Nanobody variants against a Maricaulis Hpt domain-containing protein

The starting design was a 121-residue nanobody seated on a helical surface of an Hpt domain-containing protein from an unclassified Maricaulis. Nothing was measured in the lab: the structures and the verdict on each effect were all computed.

Target sequence (possibly one domain of the protein): MSDWTDKPEMDRTTIGVLRTAIGDVAFTEMRGKFVEDLQNLHQRYGEAVASGDTQAQRETAHALKGAAANIGLQKLAALAACLETETDLDAARAEMSSVFQSAISALEMDTA

Starting nanobody: QVQLQESGGGLVQAGGSLRLSCAASGRTSSILYEGWFRQAPGKEREFVAAINWSDGSTNYADSVKGRFTISRDNAKNTVYLQMNSLKPEDTAVYYCAALAYNSAGLLWFYWGQGTQVTVSS

Residues are numbered sequentially along each chain, without an antibody numbering scheme. The binder's Tyr33 (CDR1), Phe37 and Phe47 (framework) and Ala50 (CDR2) together covered target Val17, Thr20, Ala21 and Ile22, while its Asn59 (CDR2) hydrogen-bonded to the backbone of Thr20 and Ala21.

CDR3 supplied the rest. Its Leu99 touched target Met30, Leu106 lay against target Asp37 and Leu41, and Trp108 covered target Gly66, Ala67 and Asn70. Binder Leu107 and Phe109 reached a largely hydrophobic patch around target Phe34. Each variant was compared with the parent sequence, meaning the best design up to that point.

1. L107F, in CDR3, was predicted to be severely damaging. Binder Leu107 had rested on target Met30, Lys33 and Phe34, with a backbone hydrogen bond to target Asp37. With phenylalanine, the complex could not be modelled reliably. A broad, rigid ring may fit this spot poorly even though much of it is hydrophobic. The starting design remained the parent sequence.

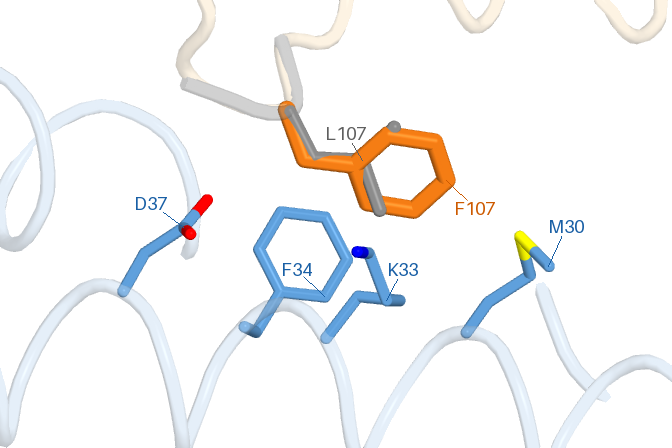
L107F beside target Met30, Lys33, Phe34 and Asp37, with the old side chain gray, the new one orange and target residues blue. Here and below, any dashes link polar atoms that lie close in one sampled model; a bond that most other predictions lack is treated as absent in the text.

2. L99I and F109L, both in CDR3, gave a predicted loss and were dropped. Binder Ile99 touched target Leu18 instead of Met30, which binder Tyr33 picked up. Binder Phe109 had contacted target Thr14, Leu18, Phe34, Asn70 and Ile71, whereas leucine kept only Phe34 and the backbone hydrogen bond to Asn70. The smaller side chain probably left the patch underfilled, although the two mutations were not separated.

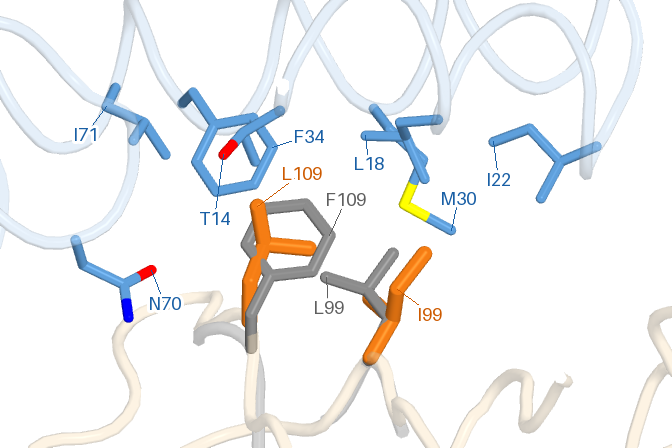
F109L and L99I among target Thr14, Leu18, Ile22, Met30, Phe34, Asn70 and Ile71.

3. L106N and F109W, both in CDR3, were predicted to be advantageous, and this variant became the parent sequence. Binder Asn106 stayed against target Asp37 but left Leu41. Binder Trp109 kept the backbone bond to Asn70 and now lay on target Leu18, Ile22 and Met30. Binder Tyr33 gained target Ala26, and binder Phe37 gained Leu18 and Ala21. Two hydrogen bonds disappeared, from binder Asn59 to target Ala21 and from the Leu107 backbone to target Asp37. A larger ring on hydrophobic residues and a polar amide beside an acid are both plausible improvements, but neither can be credited alone.

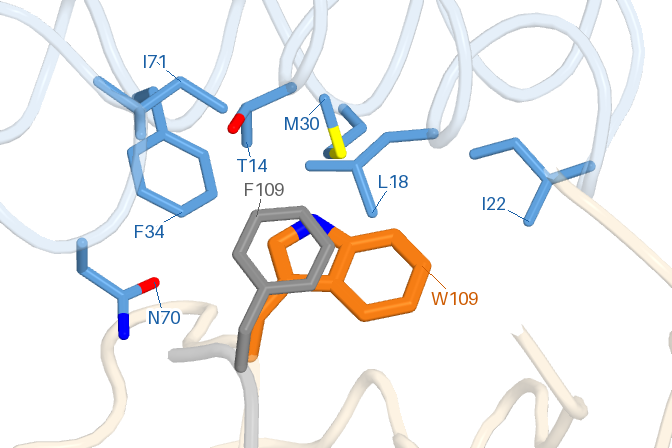
F109W among target Thr14, Leu18, Ile22, Met30, Phe34, Asn70 and Ile71.

4. For Y33W in CDR1 with W108I in CDR3, the predicted effect was strongly negative, and neither was kept. Binder Tyr33 had lain on target Ile22 and Ala26, and Trp108 across target Gly66, Ala67 and Asn70. The variant had no dependable binding geometry. Glycine and alanine leave a shallow surface that a flat indole may cover better than isoleucine, but this pair alone could not show which mutation was responsible.

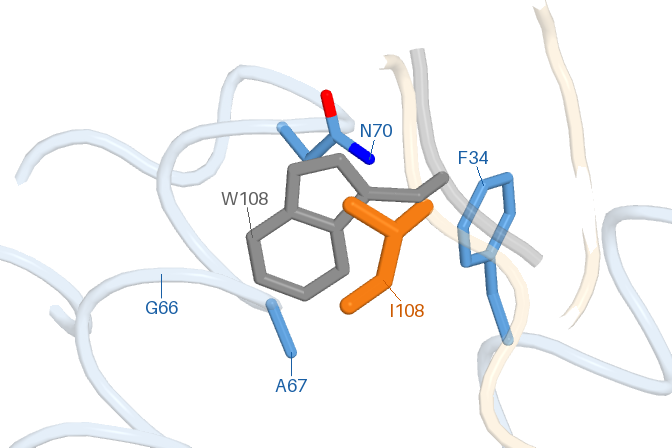
W108I beside target Phe34, Gly66, Ala67 and Asn70.

5. N59D in CDR2 and Y101D in CDR3 brought a large predicted loss and were discarded. Binder Asn59 had hydrogen-bonded to the backbone of target Thr20, while Tyr101 only grazed target Lys33. No credible complex emerged. Aspartate lacks asparagine's amide donor and could not bond to a backbone carbonyl in the same way, though the second new charge may also have contributed.

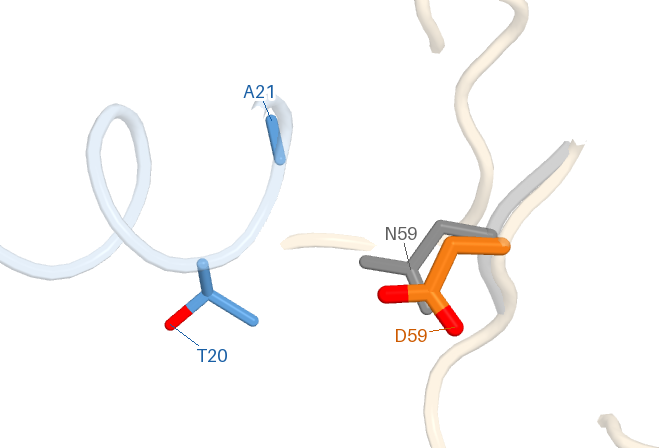
N59D near target Thr20 and Ala21, with the variant laid onto the earlier design's pose.

6. L107D was predicted to be highly deleterious, leaving the parent sequence unchanged. Binder Leu107 had contacted target Met30, Lys33 and Phe34, and with aspartate the nanobody's placement became uncertain. Such a short side chain may hold its charge too close to the hydrophobic residues without pairing well with the lysine.

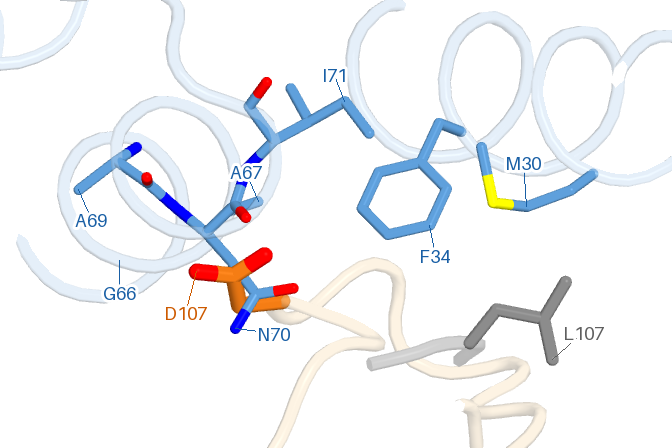
L107D near target Met30, Phe34, Gly66, Ala67, Ala69, Asn70 and Ile71, with the variant laid onto the earlier design's pose.

7. The L107E variant was predicted to bind more tightly and became the parent sequence. Binder Glu107 gave up leucine's contacts with target Met30 and Phe34, but lay along target Lys33 and formed a salt bridge with it. Glutamate is one methylene longer than aspartate, which probably let its carboxylate reach the lysine. The contrast with variant 6 suggested that an acid helped here only with enough reach.

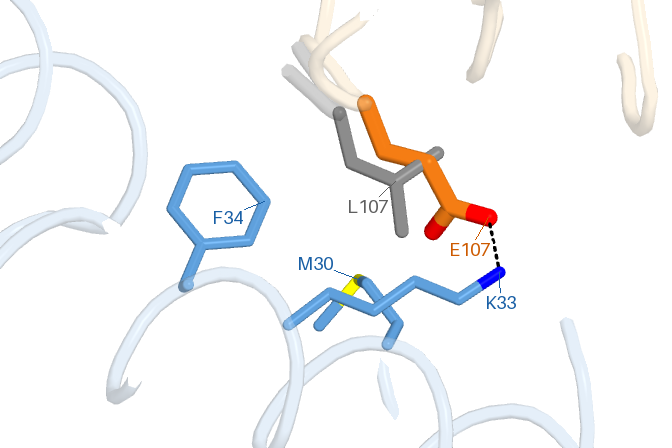
L107E beside target Met30, Lys33 and Phe34.

8. S103A, in CDR3, was predicted to be neutral and was not adopted. Neither serine nor alanine at this binder position made lasting contact with the target, so removing the hydroxyl had little to disturb.

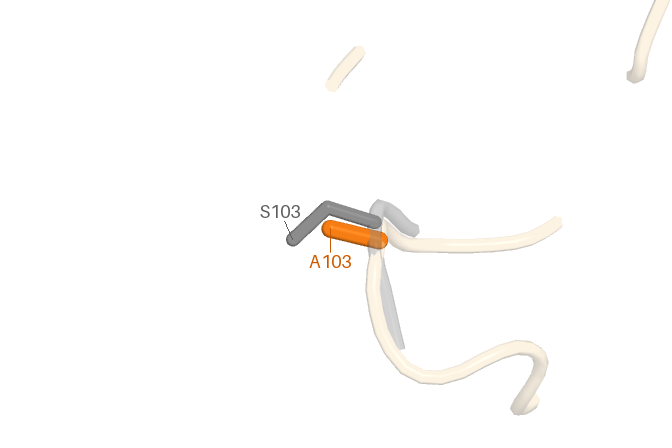
S103A, with no target residue close enough to be drawn.

9. Y33V with N106K was predicted to be very damaging, and the pair was dropped. Binder Tyr33 had covered target Ile22 and Ala26, and Asn106 had touched target Asp37. The new contacts could not be trusted. Valine may be too short to replace the ring, while lysine should in principle suit a neighbouring acid, but the two effects were confounded.

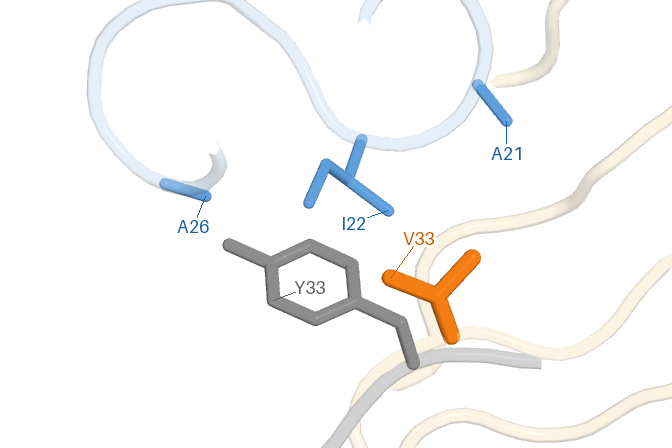
Y33V beside target Ala21, Ile22 and Ala26.

10. Y33W with N106K was predicted to be tolerated, with no real gain, so the parent sequence stood. Binder Trp33 preserved the contacts with target Ile22 and Ala26, and Lys106 added a salt bridge to target Asp37. This variant differed from variant 9 only at binder position 33, implicating valine in that loss. It also cast suspicion on W108I in variant 4, although the backgrounds differed.

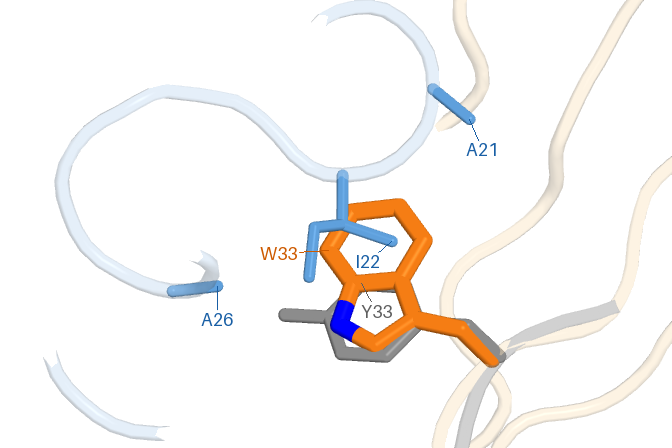
Y33W beside target Ala21, Ile22 and Ala26.

11. W109R had a strongly negative predicted effect and was not kept. In the parent sequence, binder Trp109 sat among target Leu18, Ile22, Met30 and Phe34, with its backbone bonded to Asn70. Arginine yielded no convincing arrangement, probably because it removed a broad nonpolar surface and brought a charge into the hydrophobic patch.

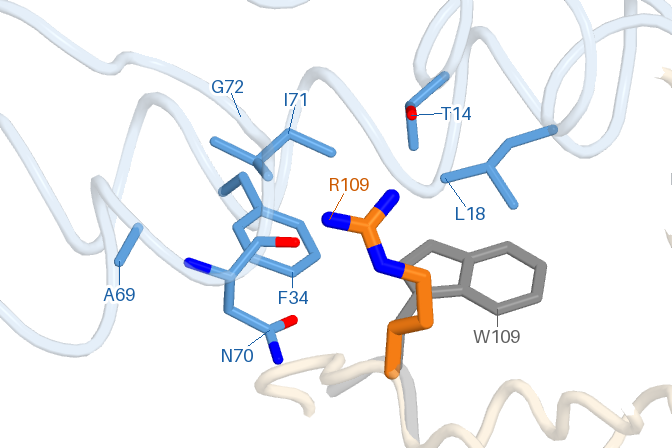
W109R near target Thr14, Leu18, Phe34, Ala69, Asn70, Ile71 and Gly72, with the variant laid onto the earlier design's pose.

12. Y33F produced a large predicted loss and was set aside. Removing only the hydroxyl from the binder ring that lay on target Ile22 and Ala26 left the docking uncertain. The contacts did not explain this: the tyrosine had shown no hydrogen bond to the target, and tryptophan had been tolerated in variant 10.

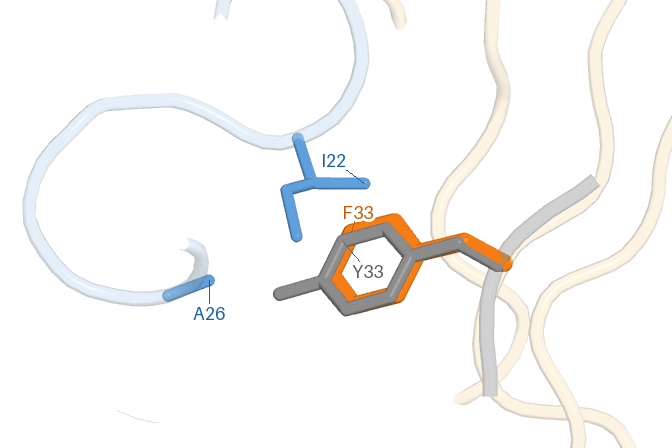
Y33F near target Ile22 and Ala26, with the variant laid onto the earlier design's pose.

13. The N59W variant was predicted to bind far more weakly and was discarded. A bulky indole replaced the small binder amide that had bonded to the backbone of target Thr20, and no reliable complex remained. Together with variant 5, this suggested a need for a compact hydrogen-bonding group here.

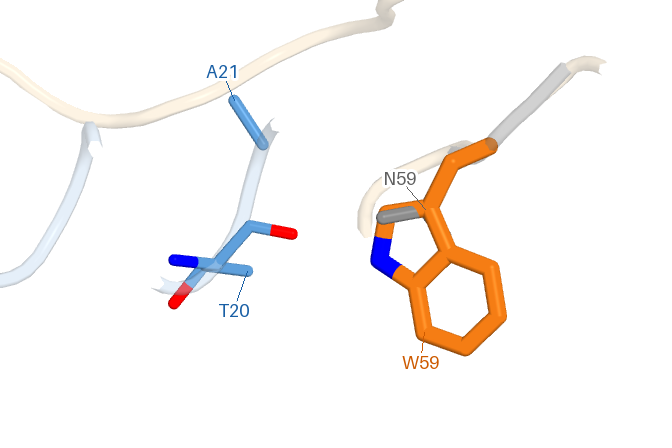
N59W near target Thr20 and Ala21, with the variant laid onto the earlier design's pose.

14. N106R with W109K was predicted to be severely deleterious, and neither was retained. Binder Asn106 had touched target Asp37 and Trp109 had filled the hydrophobic patch, but the variant could not be placed with confidence. Lysine at 109 was the likelier cause, since arginine there had been damaging alone and a positive charge at 106 had been tolerated in variant 10.

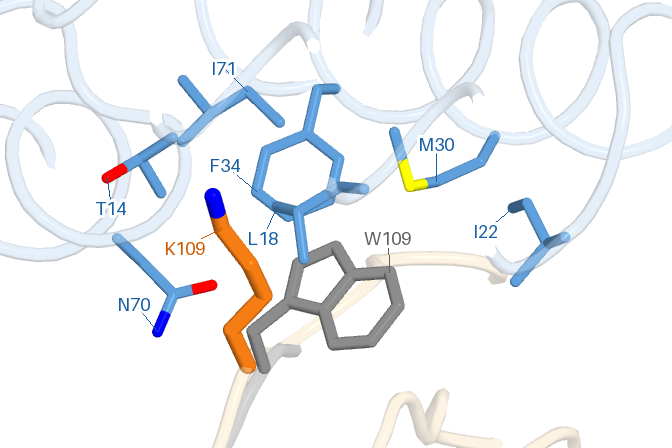
W109K near target Thr14, Leu18, Ile22, Met30, Phe34, Asn70 and Ile71, with the variant laid onto the earlier design's pose.

15. Y33K and N59Q together gave a steep predicted loss and were dropped. The variant had no well-defined binding mode. Lysine put a charge where the binder's ring had met target Ile22 and Ala26, and glutamine lengthened the side chain that had bonded to target Thr20. Either could have been responsible.

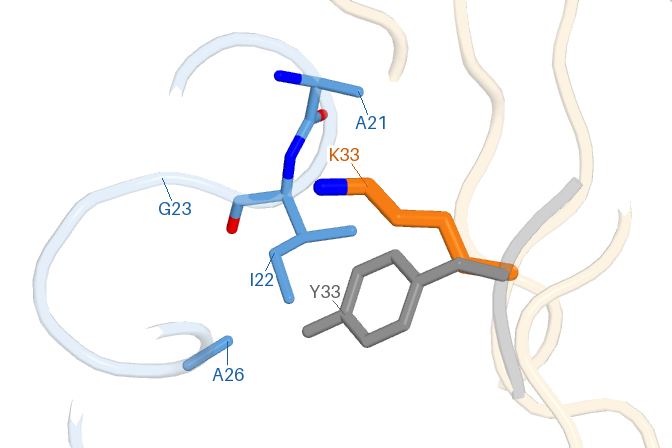
Y33K near target Ala21, Ile22, Gly23 and Ala26, with the variant laid onto the earlier design's pose.

16. For L99R with N106K, the predicted effect was sharply negative, so the parent sequence was kept. Binder Leu99 had rested on target Met30 and Asn106 on target Asp37, and the modelled interface now became unreliable. Because Lys106 had been tolerated in variant 10, arginine's charge and length beside the methionine were the more probable problem.

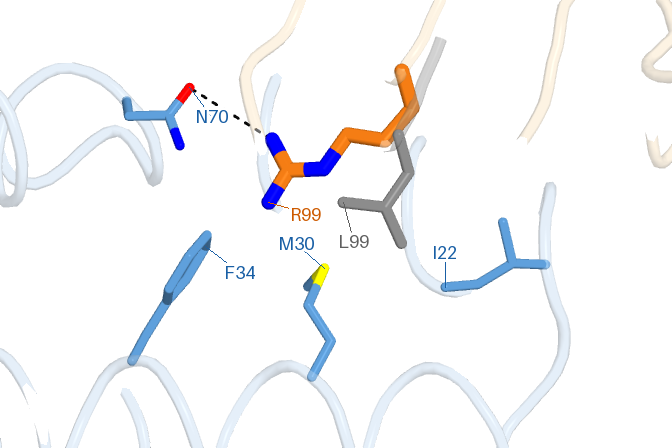
L99R beside target Ile22, Met30, Phe34 and Asn70.

17. Y33E with E107I was predicted to be heavily damaging and was not carried forward. Binder Glu33 placed an acid where tyrosine had met nonpolar target Ile22 and Ala26, while Ile107 could not form the salt bridge to target Lys33. No trustworthy complex resulted, and the loss could not be divided between them.

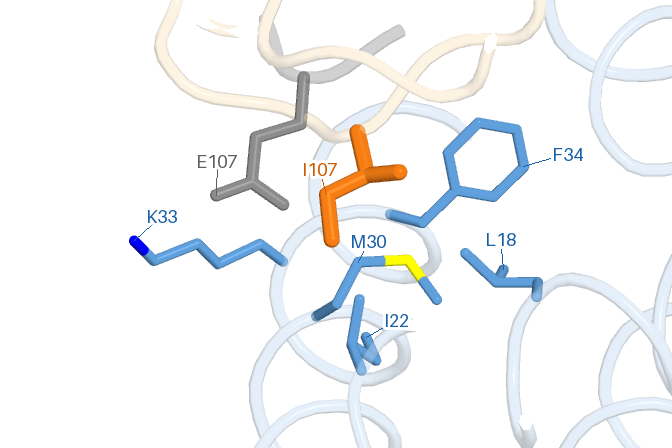
E107I beside target Leu18, Ile22, Met30, Lys33 and Phe34.

18. Y101F was predicted to be neutral, and the parent sequence was retained. Binder Tyr101 had only brushed target Lys33, and phenylalanine made no persistent target contact. That glancing touch apparently contributed little.

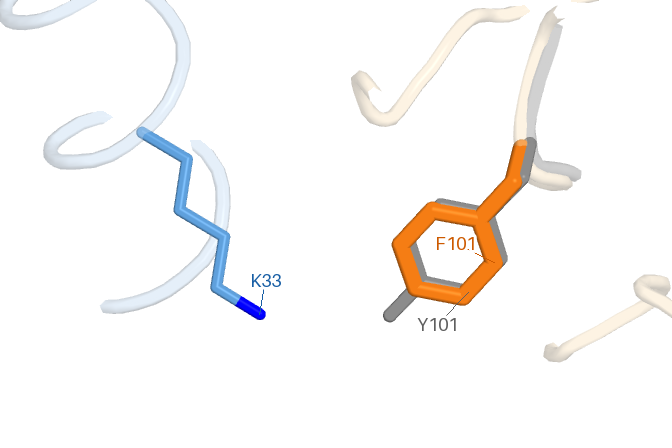
Y101F beside target Lys33.

The best design overall was variant 7, carrying L106N, L107E and F109W. It showed a large predicted gain over the start and a confidently modelled interface. Its framework also contributed, with binder Glu44 hydrogen-bonded to target Thr13 and binder Trp111 against target Leu18.

Final nanobody: QVQLQESGGGLVQAGGSLRLSCAASGRTSSILYEGWFRQAPGKEREFVAAINWSDGSTNYADSVKGRFTISRDNAKNTVYLQMNSLKPEDTAVYYCAALAYNSAGNEWWYWGQGTQVTVSS

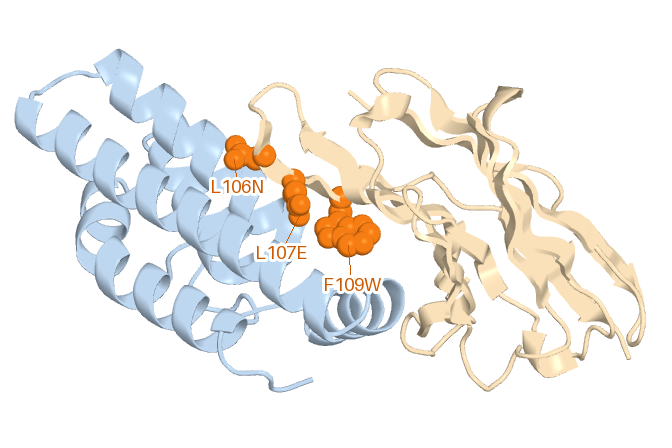
The whole final complex, with the target pale blue, the binder pale orange and side chains that differ from the start as orange spheres.

Against this target, the predictions favor a hydrophobic centre with well-placed polar groups around it. In CDR3, they favor a large aromatic at binder position 109 against target Leu18, Ile22, Met30 and Phe34, and a glutamate at 107 to reach target Lys33. They also support keeping binder Trp108 over target Gly66 and Ala67 and Leu99 on target Met30, though these were changed only in pairs. Outside CDR3, they favor Tyr33 on target Ile22 and Ala26, and Asn59 at the backbone of target Thr20. The binder's framework Phe37 and Phe47 covered target Val17 and Ala21 but were never varied.

Binder position 106, beside target Asp37, suited asparagine and accepted lysine when paired with Trp33, while conservative changes at 101 and 103 made little difference. The predictions argue against positive charge at 109 and probably at 99, phenylalanine or aspartate at 107, bulk at 59, and valine or even phenylalanine at 33.